Shaping a nanobody against an Iapetusvirus DUF488 domain-containing protein

The surface this nanobody covers on its target, a DUF488 domain-containing protein from Iapetusvirus, is mostly helical, with a little strand and loop. Nonpolar side chains lie there among charged ones. All structures and binding outcomes here are computed, so they are informed guesses rather than measurements.

Target sequence: MRMVWSYREKAFECFTIQIAKHRLLHRTDVEFLDTTVKSGDKVFAPSTELLWAYKCGHLTEAEYVERFYRLCRQRFRRDPEPWLRLIRKGRVALACYCRDGEFCHRHLLVDILEKICRSEGIAFYYGGEITC

Starting nanobody: QVQLVESGGGLVQAGGSLRLSCAASGITFSDLTNGWYRQAPGKERELVAGILARVGLTYYADSVKGRFTISRDNAKNTVYLQMNSLKPEDTAVYYCAAEESIDTPYDYWGQGTQVTVSS

Predicted starting complex, target first:
Amino acid sequence: MRMVWSYREKAFECFTIQIAKHRLLHRTDVEFLDTTVKSGDKVFAPSTELLWAYKCGHLTEAEYVERFYRLCRQRFRRDPEPWLRLIRKGRVALACYCRDGEFCHRHLLVDILEKICRSEGIAFYYGGEITC
Amino acid sequence: QVQLVESGGGLVQAGGSLRLSCAASGITFSDLTNGWYRQAPGKERELVAGILARVGLTYYADSVKGRFTISRDNAKNTVYLQMNSLKPEDTAVYYCAAEESIDTPYDYWGQGTQVTVSS
Repeated sequence: MRMVWSYREKAFECFTIQIAKHRLLHRTDVEFLDTTVKSGDKVFAPSTELLWAYKCGHLTEAEYVERFYRLCRQRFRRDPEPWLRLIRKGRVALACYCRDGEFCHRHLLVDILEKICRSEGIAFYYGGEITC
Repeated sequence: QVQLVESGGGLVQAGGSLRLSCAASGITFSDLTNGWYRQAPGKERELVAGILARVGLTYYADSVKGRFTISRDNAKNTVYLQMNSLKPEDTAVYYCAAEESIDTPYDYWGQGTQVTVSS
């Protein structure tokens, strides 16, 4: 389909944020998404096993990336709707306890969402970490 | 047509350094997750280093962490692997790869460049 349409229907903007800073979103149109194992949406969280193995030093960064991608790929293949629904919200901040610059699954999710957007013909923008 | 071309390999003495380059045509590297893999004779291909698309987060195999650095020059559409403190165990063919789709890991691969570290 080639036509002029609203870019809002064809764009997704992704951010990252620390959970403790959730109030920074209160007067914005950016949706807060908790991606943690305990309190978050399980579709976007690592499995408990994966998180534990990494935090206990049993996995390297490279192994964590491979396993998290495999987990998310399996989830998307089984049921793509939660991912597509998230993208349709238009502007989302992915939240976790990790500080800006730390190795974190939120950053892997940014990459995964971009790949999904590309395959869906949706423009993707990463706005970075929301800190102030 | 997408093409990834590695360069910078060669023969080097242990303790030395090399910088590998991976130049892309037909795609924009900053839009894709990029990685360096290596394969030694008789061994499986293994991930050496990766860099995420927009976020730019890097990650490494334990065997190279602290010695190797992946980086990207978006103006040149090129990804680099700076390899310092090289060891004979680093001897392998090094491949550049890029991942565009969630469905398939790493859609694009280069031809490989040989790195040989002599003791």

Residues are numbered sequentially along each chain, not by an antibody scheme. Every substitution is in the binder, whose binding loops are CDR1, CDR2 and CDR3, and each trial builds on the best design so far.

Would a variant with Asp31Glu, Tyr59Met, Glu100Leu and Ser101Asp be preferred over the starting design? Binder Asp31 in CDR1 and Glu100 in CDR3 make backbone hydrogen bonds to target Arg118. In CDR2, Tyr59 rests on target Ala62 and Val65, while CDR3's Ser101 grazes target Lys115. No, the starting design is predicted to bind far better. The variant cannot be placed reliably on the target, so the cause stays unclear.

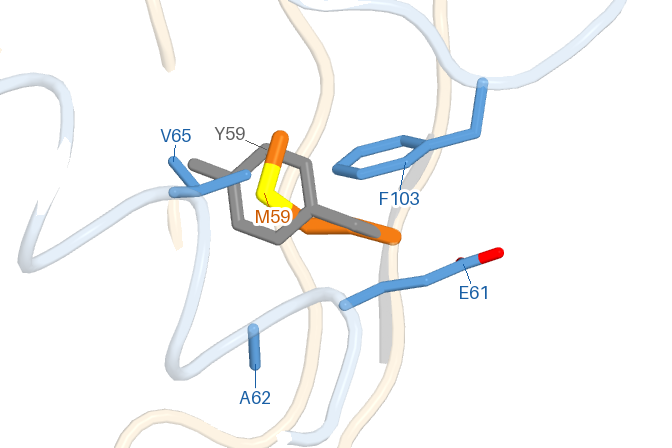
Tyr59Met near target Glu61, Ala62, Val65 and Phe103, with the old side chain gray, the new one orange and target residues blue. Each close-up shows one of several predicted models, with close polar atoms joined by dashes; the text counts only contacts that most of the models share.

Are Ile102Glu and Pro105Leu in CDR3 worth making? Binder Ile102 nestles against target Phe76, Ile112 and Ile116 and makes a backbone hydrogen bond to target Arg73, which binder Pro105 also touches. Probably not; binding is predicted to fall sharply. No dependable bound arrangement emerges. Putting a carboxylate into a nonpolar patch is a plausible cause, though losing the proline may contribute.

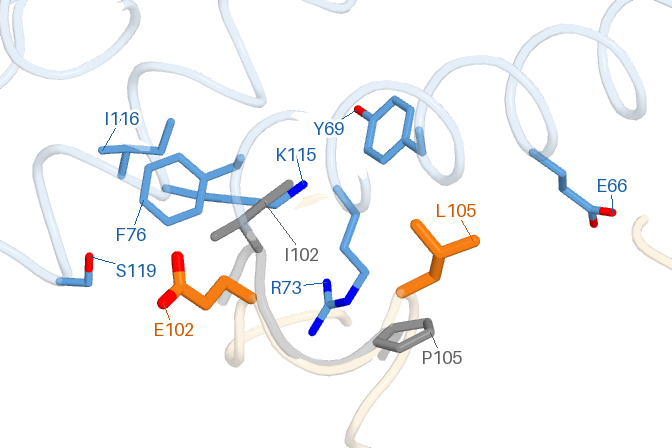
Ile102Glu and Pro105Leu near target Arg73, Phe76 and Ile116.

Would Ile102Phe, replacing the isoleucine on that same nonpolar patch, hurt the binder's grip? No, it is predicted to improve it, and this becomes the best design so far. The ring keeps the old contacts and also lies against target Cys72 and Arg73, while binder Glu99 gains a salt bridge to target Lys115. A larger, flat side chain probably fills the space between the helices more fully.

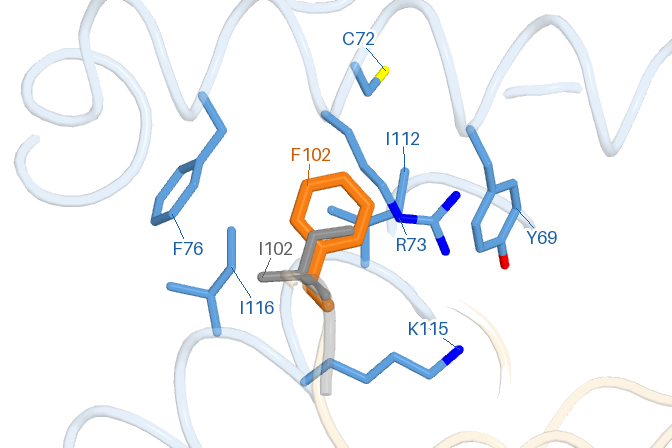
Ile102Phe among target Cys72, Arg73, Phe76, Ile112 and Ile116.

What is the likely effect of Thr33Ser? This CDR1 threonine hydrogen-bonds to target Asp111 and Lys115. No real change in binding is predicted, so threonine stays. Serine keeps only the bond to Asp111, suggesting that the other adds little.

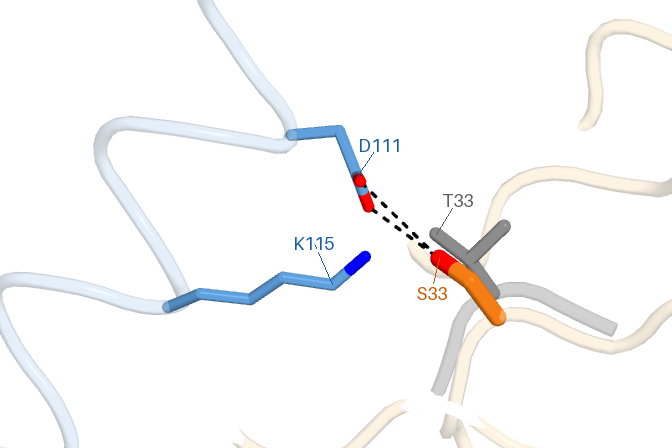
Thr33Ser beside target Asp111 and Lys115.

Would Val55Leu make the binder better? The CDR2 valine sits against target His107, Val110 and Tyr126. Probably not; predicted binding is worse. Leucine meets the same residues, but binder Tyr59 loses a contact with target Glu61. The longer side chain may nudge the loop out of position.

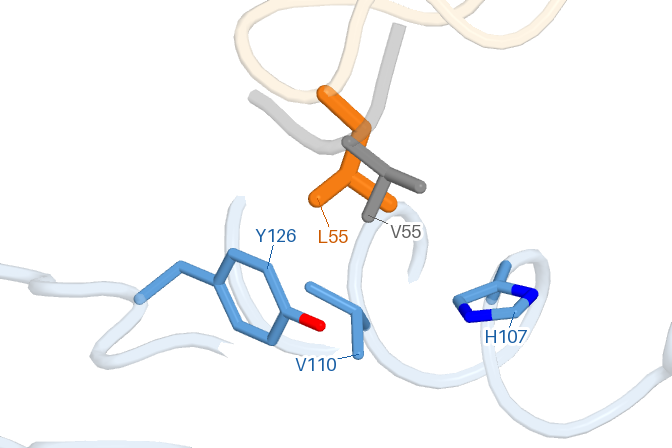
Val55Leu against target His107, Val110 and Tyr126.

Would Glu99Gln with Pro105Glu be preferred for engaging the target? In CDR3, Glu99 forms salt bridges with target Arg73 and Lys115 but lies near the like charge of target Asp111, and Pro105 leans on target Arg73. No; neither design is predicted to bind better, and the pair is left out. Binder Gln99 still touches Lys115, Glu105 only skims target Arg70 and Arg73, and binder Thr104 gains a backbone hydrogen bond to Arg73. That bond and reduced repulsion may offset the lost salt bridges.

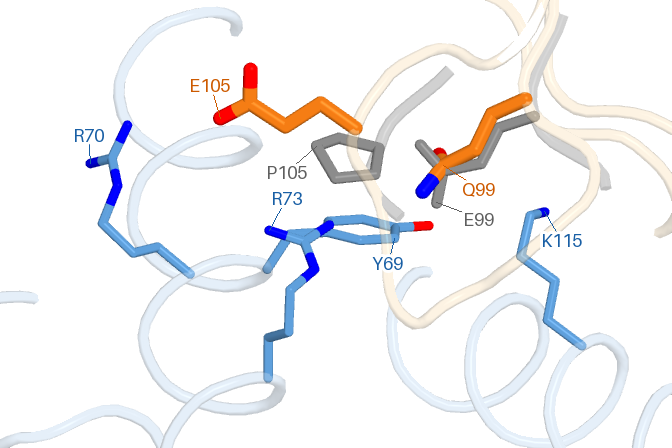
Glu99Gln and Pro105Glu near target Arg70, Arg73 and Lys115.

What about Val55Thr with Glu100Tyr: is it worth it? The valine touches target His107, Val110 and Tyr126, and the glutamate lies against target Arg118, bonding to it through the backbone. Probably, yes. A gain in binding is predicted, and both are carried forward. The new residues keep those contacts, while binder Leu57 now reaches target His107 and binder Tyr60 makes a backbone hydrogen bond to target Glu61. Threonine adds polarity at valine's size, and a tyrosine ring can stack on arginine; either could explain the gain.

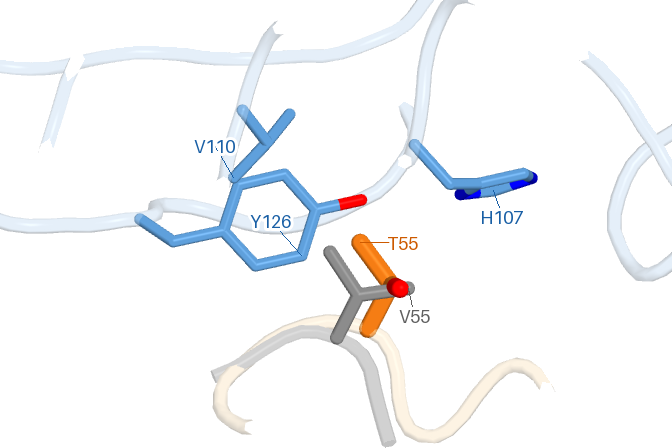
Val55Thr against target His107, Val110 and Tyr126.

Would Asn34Ile weaken the binder's hold? This CDR1 asparagine has no consistent contact with the target. No, binding is expected to hold steady. Isoleucine finds no lasting partner either, which probably explains the result, and it is not adopted.

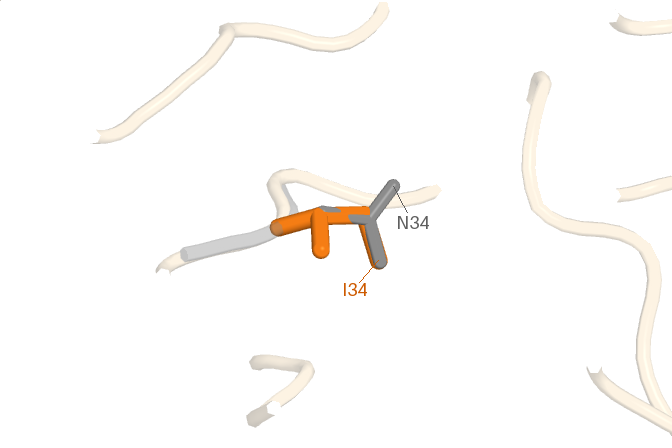
Asn34Ile, with no target residue close enough to be drawn.

What is the likely effect of Asp31Arg, Leu57His, Tyr100Glu and Phe102Leu? Binder Asp31 lies near target Glu114 and, like Tyr100, makes a backbone hydrogen bond to target Arg118. CDR2's Leu57 touches target Phe103 and His107, and binder Phe102 fills the nonpolar patch. A loss in binding is predicted. Binder Arg31 now faces the like charge of Arg118, His57 lacks the contact with target Phe103, and Leu102 misses target Cys72 and Lys115. Any of these might contribute.

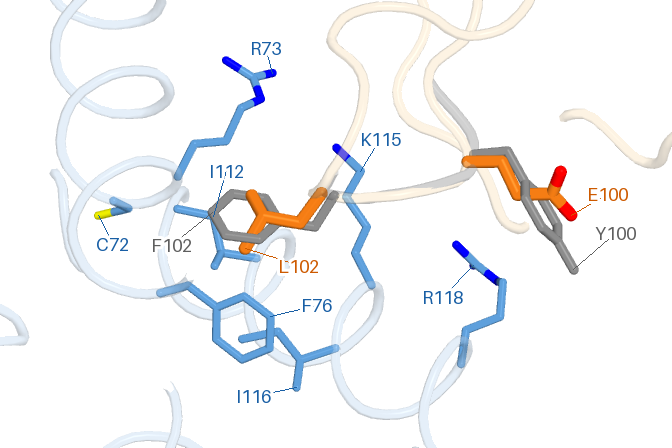
Phe102Leu and Tyr100Glu near target Cys72, Phe76, Ile116 and Arg118.

Would Arg54Lys, Leu57Gln, Tyr59Met and Ser101Thr improve the binder? CDR2's Arg54 forms a salt bridge with target Glu114 and touches target Tyr126. The leucine meets target Phe103 and His107, the tyrosine meets target Glu61 and Val65, and the serine brushes target Lys115. Probably not; modelled binding is weaker. These contacts all survive, and the glutamine adds a hydrogen bond to the backbone of target Cys104, so the contacts do not explain the loss.

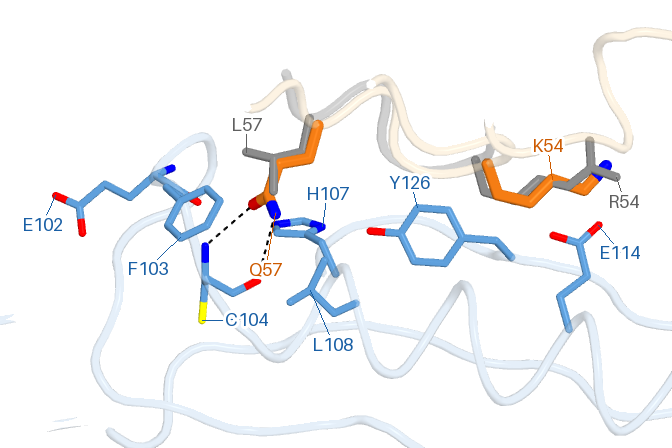
Arg54Lys and Leu57Gln near target Phe103, Cys104, His107, Glu114 and Tyr126.

Would Arg54Lys with Thr55Phe be preferred over the best design so far? The arginine pairs with target Glu114, the threonine touches target His107 and Val110, and both reach target Tyr126. No, the existing design is predicted to bind better. Lysine keeps the salt bridge but leaves Tyr126. Phenylalanine keeps threonine's partners, yet binder Leu57 loses target His107 and binder Tyr60 loses its bond to target Glu61. As with leucine, bulk at position 55 may displace the loop, though lysine could share the blame.

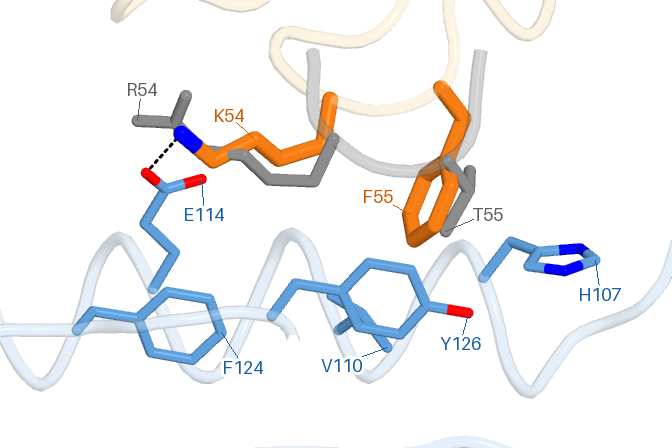
Arg54Lys and Thr55Phe near target His107, Val110, Glu114 and Tyr126.

Are Tyr100Glu and Phe102Leu worthwhile as a pair on their own? The tyrosine lies on target Arg118 and the phenylalanine in the nonpolar patch. Probably not; binding is predicted to fall. Glutamate keeps the Arg118 contacts, but leucine no longer reaches target Cys72 or Lys115 and holds target Arg73 only through the backbone. Lost aromatic surface is a likely reason, although this trial cannot separate the two positions.

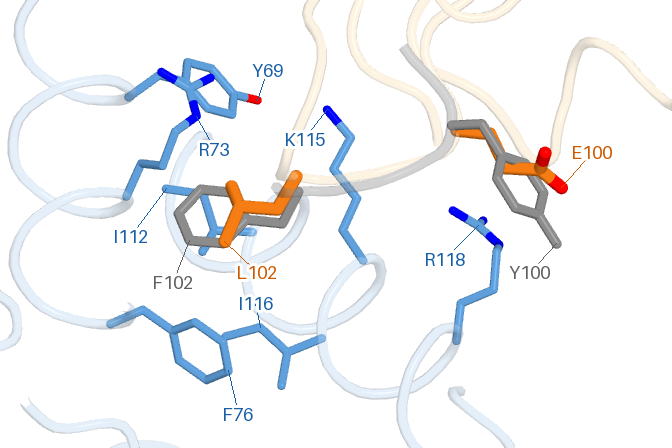
Phe102Leu and Tyr100Glu near target Arg73, Phe76, Ile112 and Arg118.

Would Leu57Trp, Tyr59Leu, Phe102Met and Pro105Gln hurt the grip? The old CDR2 residues cover target Phe103, His107, Glu61 and Val65, and the old CDR3 residues cover the nonpolar patch and target Arg73. Yes, they are predicted to weaken binding greatly. The binder's position becomes too uncertain to read contacts from. Reshaping both areas at once may be more than the interface tolerates.

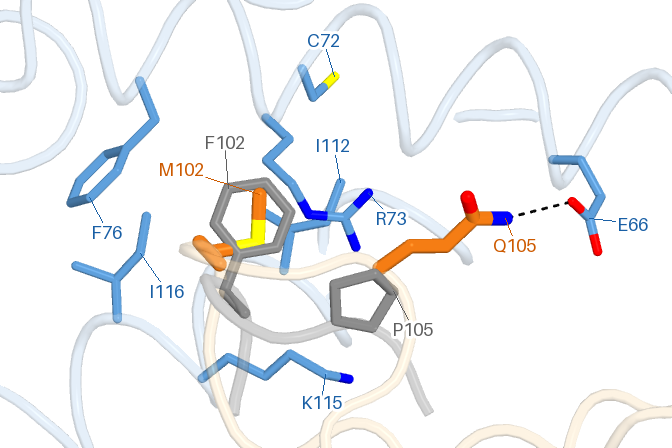
Phe102Met and Pro105Gln near target Cys72, Arg73, Phe76 and Ile112.

What is the likely effect of Leu57Thr, Tyr59Phe, Glu99Gln and Ser101Thr? The leucine touches target Phe103 and His107, and the tyrosine target Glu61 and Val65. The glutamate pairs with target Arg73 and Lys115, close to target Asp111, and the serine grazes Lys115. A gain in binding is predicted, and all four are kept. Binder Thr57 hydrogen-bonds to His107, and Phe59 adds contacts with target Ala62 and Phe103. Binder Gln99 sheds both the salt bridges and the repulsion, while Thr101 remains marginal. A closer CDR2 fit is a plausible reason, but no substitution is tested alone.

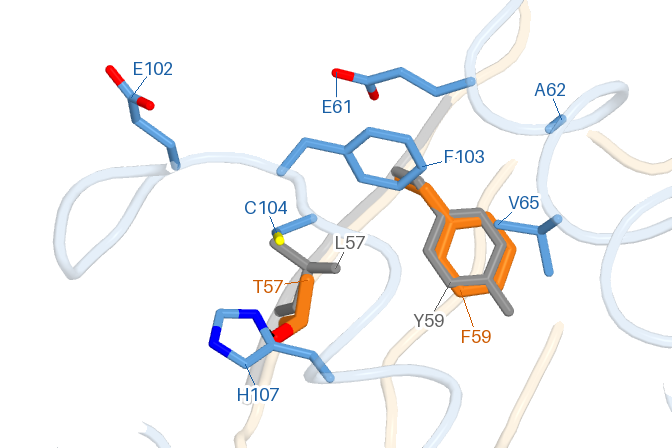
Tyr59Phe and Leu57Thr near target Glu61, Ala62, Val65, Phe103 and His107.

Would Thr33Ile, Tyr100Trp, Phe102Ala and Thr104Leu make the binder better? Binder Thr33 bonds to target Asp111 and Lys115. In CDR3, Tyr100 lies on target Arg118, Phe102 fills the nonpolar patch, and Thr104 makes a backbone hydrogen bond to target Arg73. Probably not; predicted binding is far worse. No trustworthy complex results. Alanine would presumably leave a cavity, and isoleucine has no hydroxyl to offer the target's charged pair.

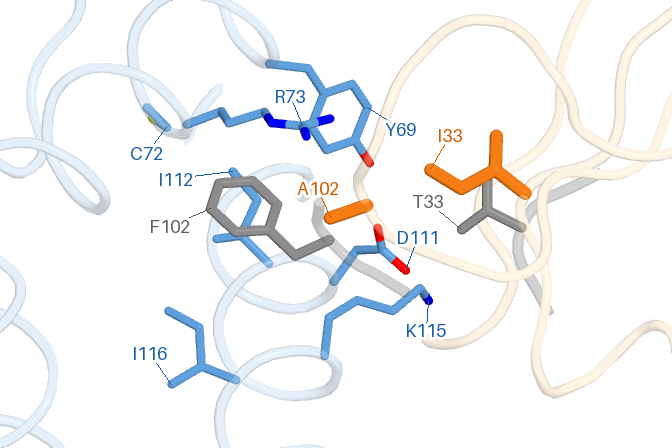
Phe102Ala and Thr33Ile near target Cys72, Asp111, Ile112 and Lys115.

Would Phe102Ile alone be preferred over the best design so far? The ring touches target Cys72, Arg73, Phe76, Ile112 and Ile116. No, the phenylalanine version is predicted to bind far better. Isoleucine keeps the backbone bond to Arg73 but loses Cys72 and Ile116, and a new contact between binder Gln99 and target Tyr69 does not make up for it. Incomplete filling of the patch is the likely cause.

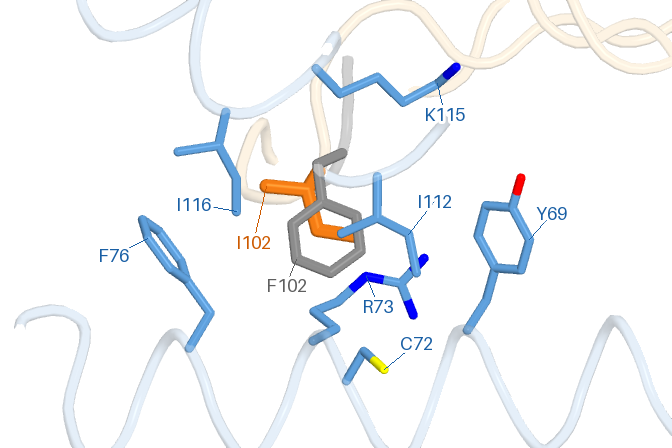
Phe102Ile among target Cys72, Arg73, Phe76, Ile112 and Ile116.

The best design overall carries Val55Thr, Leu57Thr, Tyr59Phe, Glu99Gln, Glu100Tyr, Ser101Thr and Ile102Phe. It is predicted to bind far better than the starting nanobody, with a confidently modelled interface.

Final sequence: QVQLVESGGGLVQAGGSLRLSCAASGITFSDLTNGWYRQAPGKERELVAGILARTGTTFYADSVKGRFTISRDNAKNTVYLQMNSLKPEDTAVYYCAAQYTFDTPYDYWGQGTQVTVSS

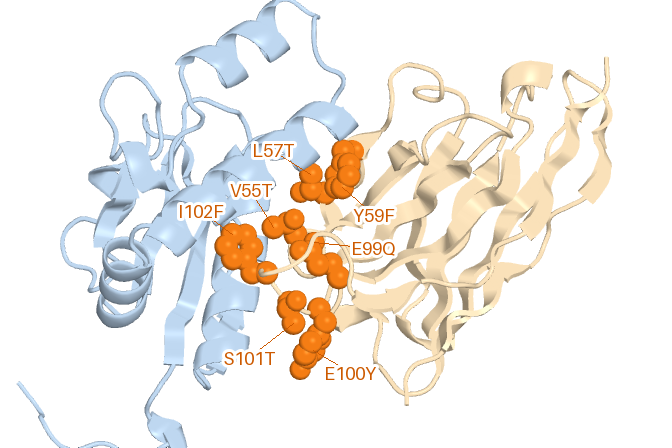
The whole final complex, with the target pale blue, the binder pale orange and side chains that differ from the start as orange spheres.

What does this target want from a binder? The predictions most clearly favor phenylalanine at binder position 102, set among target Cys72, Arg73, Phe76, Ile112 and Ile116. It beats isoleucine in both direct comparisons, and every variant with leucine, methionine, alanine or glutamate there fares worse, though each carries other substitutions too.

In CDR2, the predictions favor a compact, branched residue at 55, a threonine at 57 that bonds to target His107, and phenylalanine at 59 against target Val65 and Phe103. In CDR3 they favor tyrosine at 100 on target Arg118 and accept neutral glutamine at 99. These preferences come mostly from grouped substitutions and are less certain. The favored design also keeps a hydroxyl at binder position 33 for target Asp111, and arginine at 54 for target Glu114.

The predictions argue against added bulk at binder position 55 and against giving up the ring at 102. More tentatively, they disfavor lysine at 54 and nonaromatic residues at 59, which appear only in variants with weaker predicted binding.